Substitutions in an antibody Fv modeled against HrsA

The target was the heat-responsive suppressor HrsA from Virgibacillus, possibly a single domain of it.

Target sequence: MLTLNKDLIIFCENMNNKERIITKITSLLYRKNYINNKKDFVKKVIEREKAGSTYIGNNVAIPHGESKSVKTNCLVILKSRLPINWDGYVVHVIALFSIHPNINQIEKENYKRYIQAIGDENFVNKLKNTNDKEKIVMLFEND

Starting Fv, heavy chain (HC) and light chain (LC), each numbered sequentially: VH: QVQLQQPGAEVVKPGASVRLSCKASGYTFTSYRMNWVKQRPGQGLEWIGNIYPKDGYTNHNEKFKSKATLTADTSSSTAYMQLSSLTSDDSAVYYCARGDKEIGYIVYWGQGTTLTVSS VL: DVQMTQSPASLSVSVGETVTITCRASENIFGELAWYQQKQGKSPQLLVYAASNLAAGVPSRFSGSGSGTQYSLKINSLQSEDFGSYYCQHDYLNPITFGSGTKLEIK

Co-folded model of the target and the binder:
């Protein structure tokens, strides 16, 4: 299963730059030992963003990095009270996927399920209105 | 209580190698990176690198990549740093240090080992 | 690599004065900055993390501020036990780097 727990949920007041959000999330992943190389991971996520925006509507972006530096496949949820400018779009929720190239089939199915959930307007509205880390984890577990 | 125990002093000759130790207690040794920091008199602090004891993965400051070799012995909960080809520039205090679980910043420091490279 | 420029290098002040130490990063570090105090013959101790959060047990006369590339540590109403060296440190990307230090001497 892709890892999602309270340690992987960030609330912030004001962050308005894509690259800075990516590096903040990368620092969390490194501190919690989910990745072993910050520079490599940041580079992979930014390279993916340059190939096309990961904005998916409903004030949500889904940056992701596929890197051998990933120790544990996981999802990070960042919620910002003030709007984030993501490629000209207004974003309040970042769902960043941290994936090793060797991700197994069970994890791939979980990854697909999470992508489908955050593409659903009703789910995203619940997510936007939930300010409790444990309840956010339960939203993903119950879907 | 998290404790990092280091020998107080080491005296070695130029050209030799030395292995500095850091014995950890009070936490699960394999679950946290161990950092090493150098401090020369009249100079500030320099990060050397770290090791993740569970898998032995290391990160180095490029300045120290050829100078310092980081290892860990999980059975004794001890991190090691070997310094090679010693010169007077290697005379310094060397700290081992660990980040806090929640905030990630370095909070736990050993008392430091004073290394003197002298003929 | 992120370079940290710290000033002043040394400072002589009297008890009761207010002191400000500054640290400039060579690029935006997004508030991923710590301040350490090191007393003579002792290991460094964390004072402030994430630019503005006081570490446990740190007196409220200490405060950190800043964003982007500019950060400050302020000590209000300096006490005699505050002498020693102060270092900033970024935790933005590897390698982590420290400022060159500020030696705080009591007049």

None of these binders was made or assayed, and all structures and binding effects are predictions.

1. As long as HC R33H, HC K101R and LC L93Y were included together, the Fv was predicted to outbind the starting sequence. In CDR-H1, HC Arg33 had hydrogen-bonded to target Asn33 and the backbone of Tyr30 and Ile35; the shorter histidine kept only the packing against Tyr30. HC Arg101 in CDR-H3 lay near the like charge of target Lys32, without the former backbone hydrogen bond. In CDR-L3, LC Leu93 had grazed target Lys38 and Val42, whereas tyrosine packed against Lys39, plausibly because a broad ring suits the aliphatic stem of lysine. The pose also shifted, so no single substitution could be credited. This variant became the parent sequence.

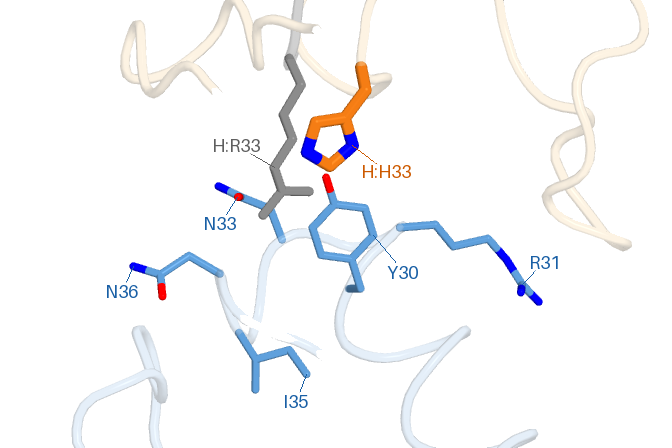
HC R33H with target Tyr30, Arg31, Asn33, Ile35 and Asn36, showing the old side chain in gray, the new in orange and target residues in blue. The close-ups each come from a single predicted structure, whose polar contacts are dashed; the description keeps to bonds found in a majority of the models.

2. Modeled next were HC H33Y, LC G31K and LC Y92F, which appeared to impair binding severely. No reliable pose emerged. In the parent sequence, HC His33 rested on target Tyr30, while LC Tyr92 packed against target Thr23 and made a backbone hydrogen bond with Lys38. LC Gly31 in CDR-L1 lay beside target Arg20, so a lysine there may have been repelled. The parent sequence was retained.

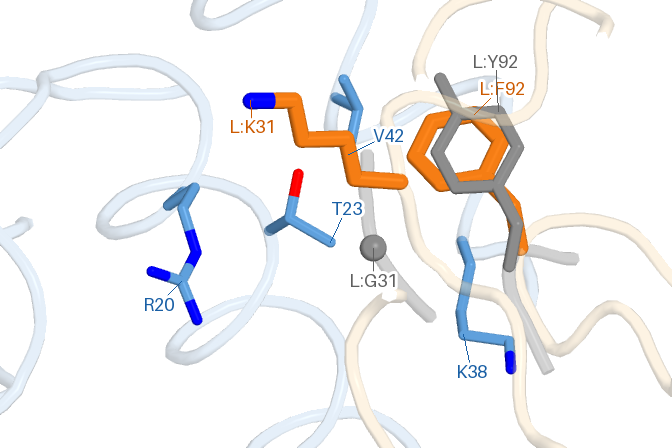
LC Y92F and G31K with target Arg20, Thr23, Lys38 and Val42.

3. The predicted binding outcome for HC Y52L, HC Y57N and LC Y93Q, compared with the parent sequence, was a large loss. The complex could not be modeled with confidence. The CDR-H2 tyrosines, HC Tyr52 and Tyr57, had packed against target Asn33 and Asn36, respectively, and LC Tyr93 against target Lys39. Removing these rings together probably cost too much contact surface, and the variant was discarded.

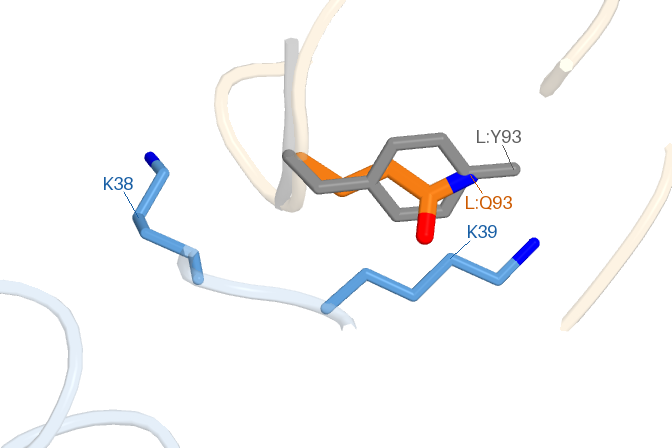
LC Y93Q with target Lys38 and Lys39.

4. LC F30Y, G31E and Y92K were predicted to be jointly beneficial for binding relative to the parent sequence. LC Phe30 had packed against target Glu19 and Thr23; tyrosine kept these contacts, also packed against Arg20 and hydrogen-bonded to Glu19. LC Glu31 formed a salt bridge with target Arg20, which glycine had scarcely reached. LC Lys92 only brushed target Thr23 and Lys38, and LC Asn94 lost its hydrogen bond to target Tyr30. The new polar contacts in CDR-L1 presumably outweighed these losses. All three substitutions were carried forward.

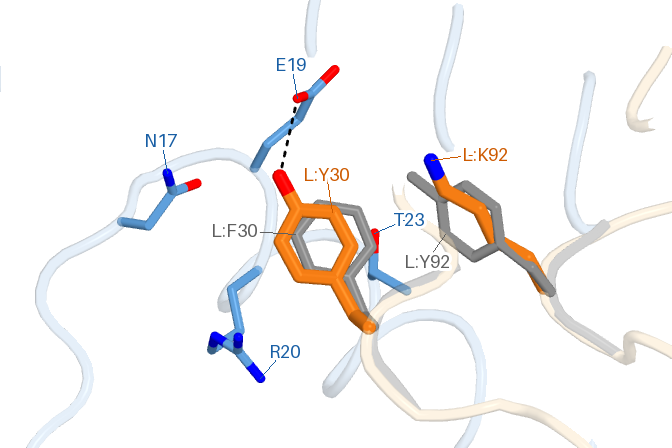
LC F30Y and Y92K with target Asn17, Glu19, Arg20 and Thr23, the old binder overlaid on the new pose.

5. With HC Y52D, HC E102L and LC Y30R included, the Fv was expected to underperform the parent sequence by a wide margin. No dependable pose was obtained. HC Tyr52 had packed against target Asn33 and Lys71, and HC Glu102 had made a backbone hydrogen bond with target Arg31. At LC position 30, arginine replaced a well-packed ring and may have been repelled by target Arg20. The parent sequence was unchanged.

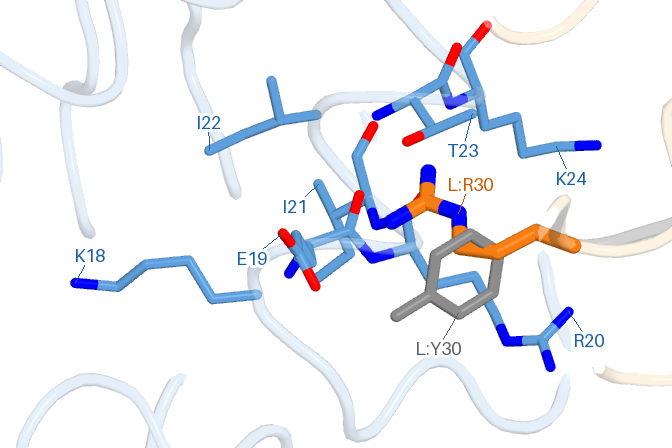
LC Y30R with target Lys18 through Lys24, the variant overlaid on the earlier design's pose.

6. The substitutions modeled here, HC Y105F and I106M, appeared to enhance binding. Neither CDR-H3 position made steady contact with the target before or after. Elsewhere, HC Arg101 gained packing against target Lys32 and a backbone hydrogen bond with Arg31, and HC Asn59 hydrogen-bonded to target Tyr30. Contacts of HC Ser31, His33 and Tyr52 with target Asn33, Asn36 and Lys71, respectively, were lost. The benefit may have arisen indirectly through loop conformation. This variant became the parent sequence.

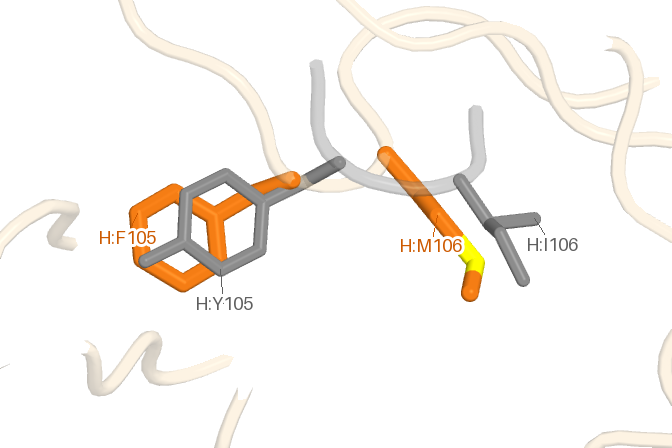
HC Y105F and I106M, with no target residue near enough to be drawn.

7. For HC Y52W, D55V and R101T, the computed binding outcome against the parent sequence was a large loss. HC Trp52 still packed against target Asn33. HC Thr101 kept the backbone hydrogen bond with target Arg31 but no longer touched Lys32. In CDR-H2, HC Asp55 had formed a salt bridge with target Lys71, which uncharged valine could not replace. This was a plausible contributor, although it was not isolated. The variant was set aside.

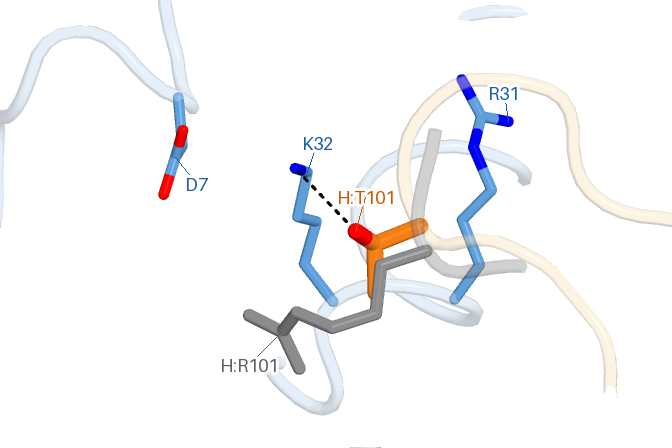
HC R101T with target Asp7, Arg31 and Lys32.

8. HC D55Y with LC N94L was likely, in the model, to be strongly detrimental to binding relative to the parent sequence. The salt bridge to target Lys71 again disappeared, and HC Tyr55 made only glancing contact with target Asn33. HC Tyr57 exchanged its packing on target Asn36 for Lys71. LC Leu94 packed against target Tyr30 more fully than asparagine had, but apparently did not compensate. Neither substitution was kept.

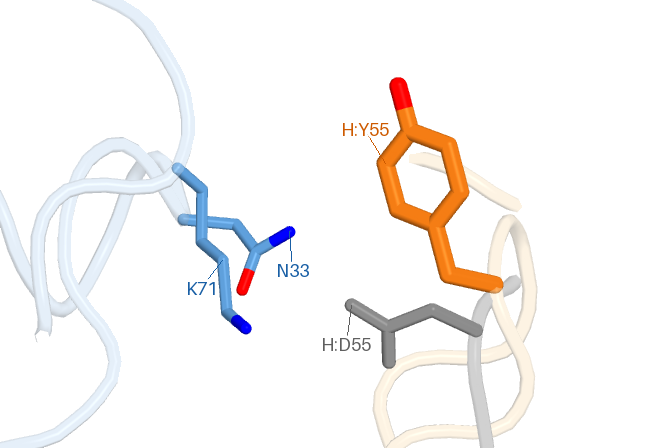
HC D55Y with target Asn33 and Lys71.

9. When LC E32Y, D91W and N94Y were included, the Fv was predicted to fall far below the parent sequence in binding. Its placement on the target was uncertain. LC Glu32 had hydrogen-bonded to target Ser27, LC Asp91 had engaged target Lys38 through a salt bridge and a backbone hydrogen bond, and LC Asn94 had just reached target Tyr30. Bulky aromatics may have crowded this region while removing acids suited to its positive charge. The parent sequence stood.

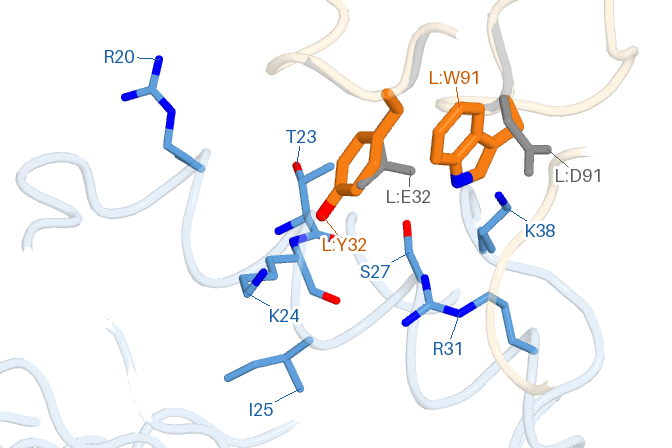
LC E32Y and D91W with target residues including Lys24, Ser27, Arg31 and Lys38, the variant overlaid on the earlier design's pose.

10. Modeled in this case were HC G99T and LC A55L, which appeared to leave binding essentially unaffected. Neither position, in CDR-H3 and CDR-L2 respectively, contacted the target consistently with either side chain. The added bulk thus seemed tolerated but unproductive, and was not carried forward.

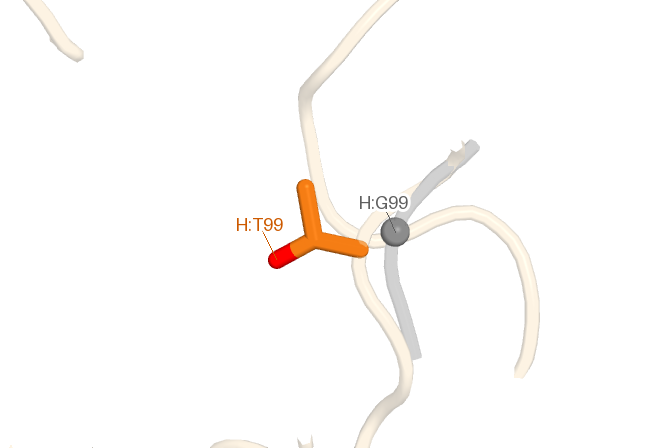
HC G99T, with no target residue within drawing range.

11. The predicted outcome for HC N50H, HC D55G and LC Y93S was a large loss of binding relative to the parent sequence. HC His50 in CDR-H2 preserved the hydrogen bond to target Tyr30 and added packing. However, HC Gly55 gave up the salt bridge with target Lys71, and HC Tyr57 lost contact with target Asn36. LC Tyr93 had by then spanned target Lys38, Lys39 and Val42, whereas serine reached only Lys39. These losses seemingly outweighed a new salt bridge between HC Arg101 and target Asp7. The variant was discarded.

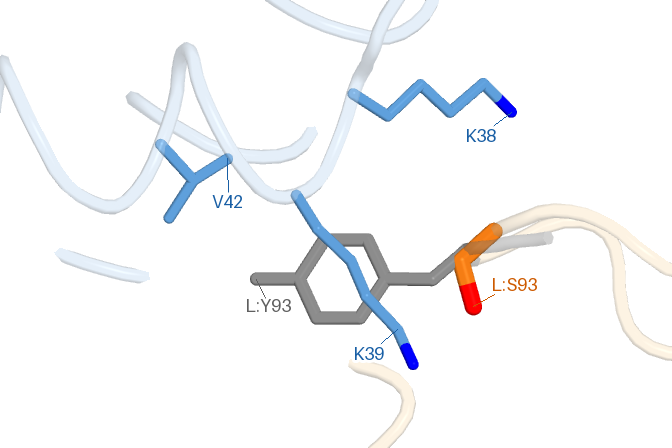
LC Y93S with target Lys38, Lys39 and Val42.

12. HC G104Y, LC Y30F and LC E31R were computed to be highly detrimental to binding compared with the parent sequence. HC Tyr104 packed against target Arg31, which glycine had only grazed, but the pose shifted and HC Glu102 lost its backbone hydrogen bond with that arginine. LC Phe30 retained its packing without the hydrogen bond to target Glu19. LC Arg31 replaced the salt bridge to target Arg20 with a like-charge pairing, consistent with the repulsion suspected in variant 2. The parent sequence was retained.

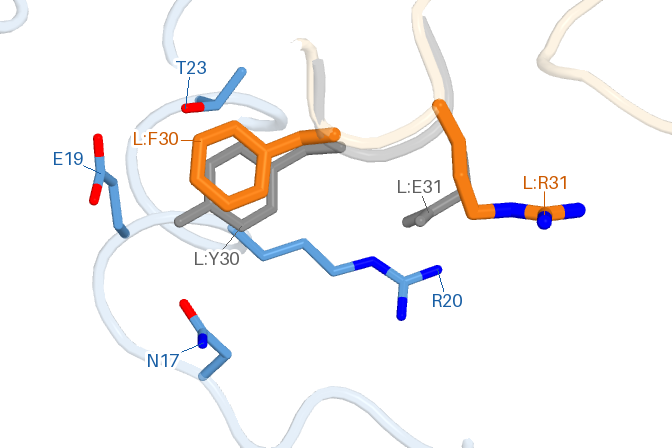
LC Y30F and E31R with target Asn17, Glu19, Arg20 and Thr23.

13. As long as HC R101Y and G104A were both present, the Fv was expected to underperform the parent sequence. HC Tyr101 kept the backbone hydrogen bond with target Arg31 and packed against Arg31 and Lys32 without the former charge repulsion. HC Ala104 also packed against target Arg31. Yet HC Glu102 lost its backbone hydrogen bond with that residue and its salt bridge with target Lys32. As in variant 12, a side chain at HC position 104 may have displaced the loop. Neither substitution was adopted.

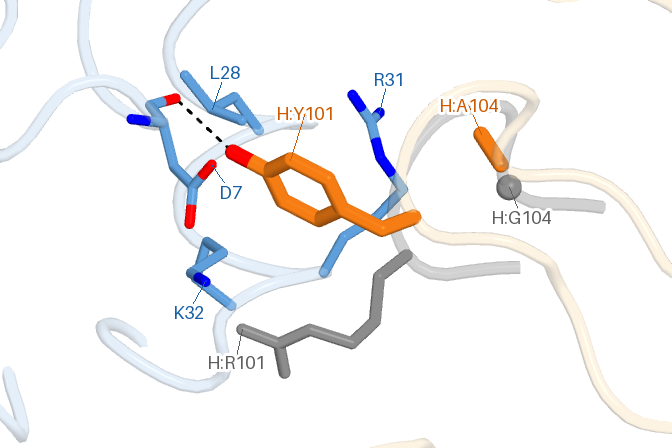
HC R101Y and G104A with target Asp7, Leu28, Arg31 and Lys32.

14. The pair modeled here, HC R101E and LC Y30D, appeared to leave binding about the same. HC Glu101 formed a salt bridge with target Lys32 while HC Glu102 lost its own, and it lay near the like charge of target Asp7. LC Asp30 preserved the packing made by tyrosine and hydrogen-bonded to target Thr23 and, through backbone, Arg20, but sat close to acidic Glu19. Gains and penalties may have canceled. The parent sequence was unchanged.

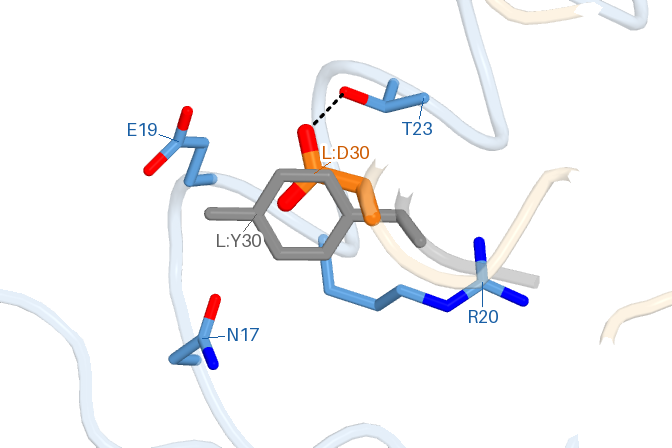
LC Y30D with target Asn17, Glu19, Arg20 and Thr23.

15. The modeled binding outcome for HC G99T, HC V107L and LC Y93D, set against the parent sequence, was a loss. Both HC positions, in CDR-H3, remained without steady target contact. LC Asp93 only skimmed target Lys38 and Lys39 and no longer reached Val42, suggesting that opposite charge could not replace the ring's packing. LC Tyr30 also lost its hydrogen bond to target Glu19, and LC Lys92 its backbone hydrogen bond with target Lys38. The variant was not kept.

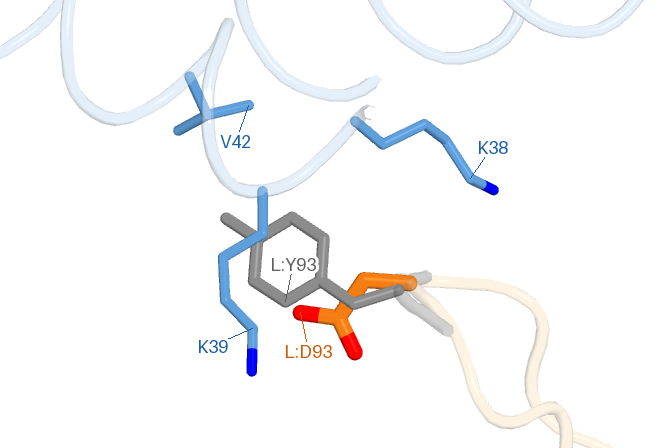
LC Y93D with target Lys38, Lys39 and Val42.

Variant 6 was the best overall, with a confidently modeled interface and far better predicted binding than the starting Fv. It carried HC R33H, K101R, Y105F and I106M, and LC F30Y, G31E, Y92K and L93Y.

Final sequence: VH: QVQLQQPGAEVVKPGASVRLSCKASGYTFTSYHMNWVKQRPGQGLEWIGNIYPKDGYTNHNEKFKSKATLTADTSSSTAYMQLSSLTSDDSAVYYCARGDREIGFMVYWGQGTTLTVSS VL: DVQMTQSPASLSVSVGETVTITCRASENIYEELAWYQQKQGKSPQLLVYAASNLAAGVPSRFSGSGSGTQYSLKINSLQSEDFGSYYCQHDKYNPITFGSGTKLEIK

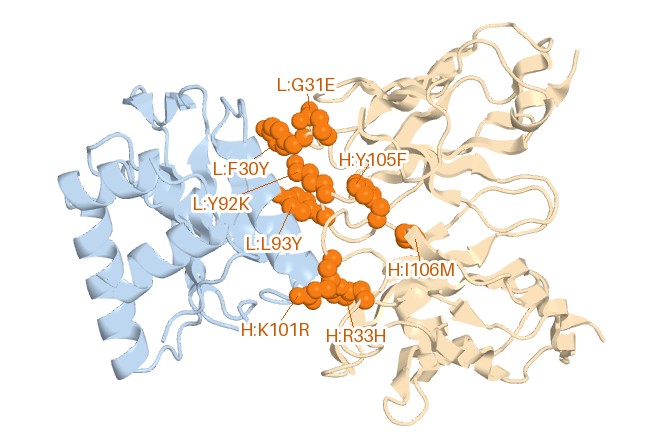
The final complex, with the target in pale blue, the binder in pale orange and side chains differing from the start as orange spheres.

Although no substitution was examined alone, the predictions favored acidic side chains facing this largely basic surface: HC Asp55 with target Lys71, HC Glu102 with Lys32, LC Glu31 with Arg20 and LC Asp91 with Lys38. They also favored tyrosine packing, by LC Tyr93 on target Lys38, Lys39 and Val42, and by HC Tyr52 and Tyr57 on target Asn33 and Asn36. Target Tyr30 was held by packing from HC His33 and hydrogen bonds from HC Asn50 and Asn59. LC position 30 suited tyrosine, although aspartate was tolerated alongside HC R101E, and HC Phe105 with Met106 appeared to help indirectly. The predictions disfavored variants that removed HC Asp55, replaced HC Tyr52 or LC Tyr93, enlarged HC Gly104, placed aromatics at LC positions 32 and 91, or brought positive charge next to target Arg20.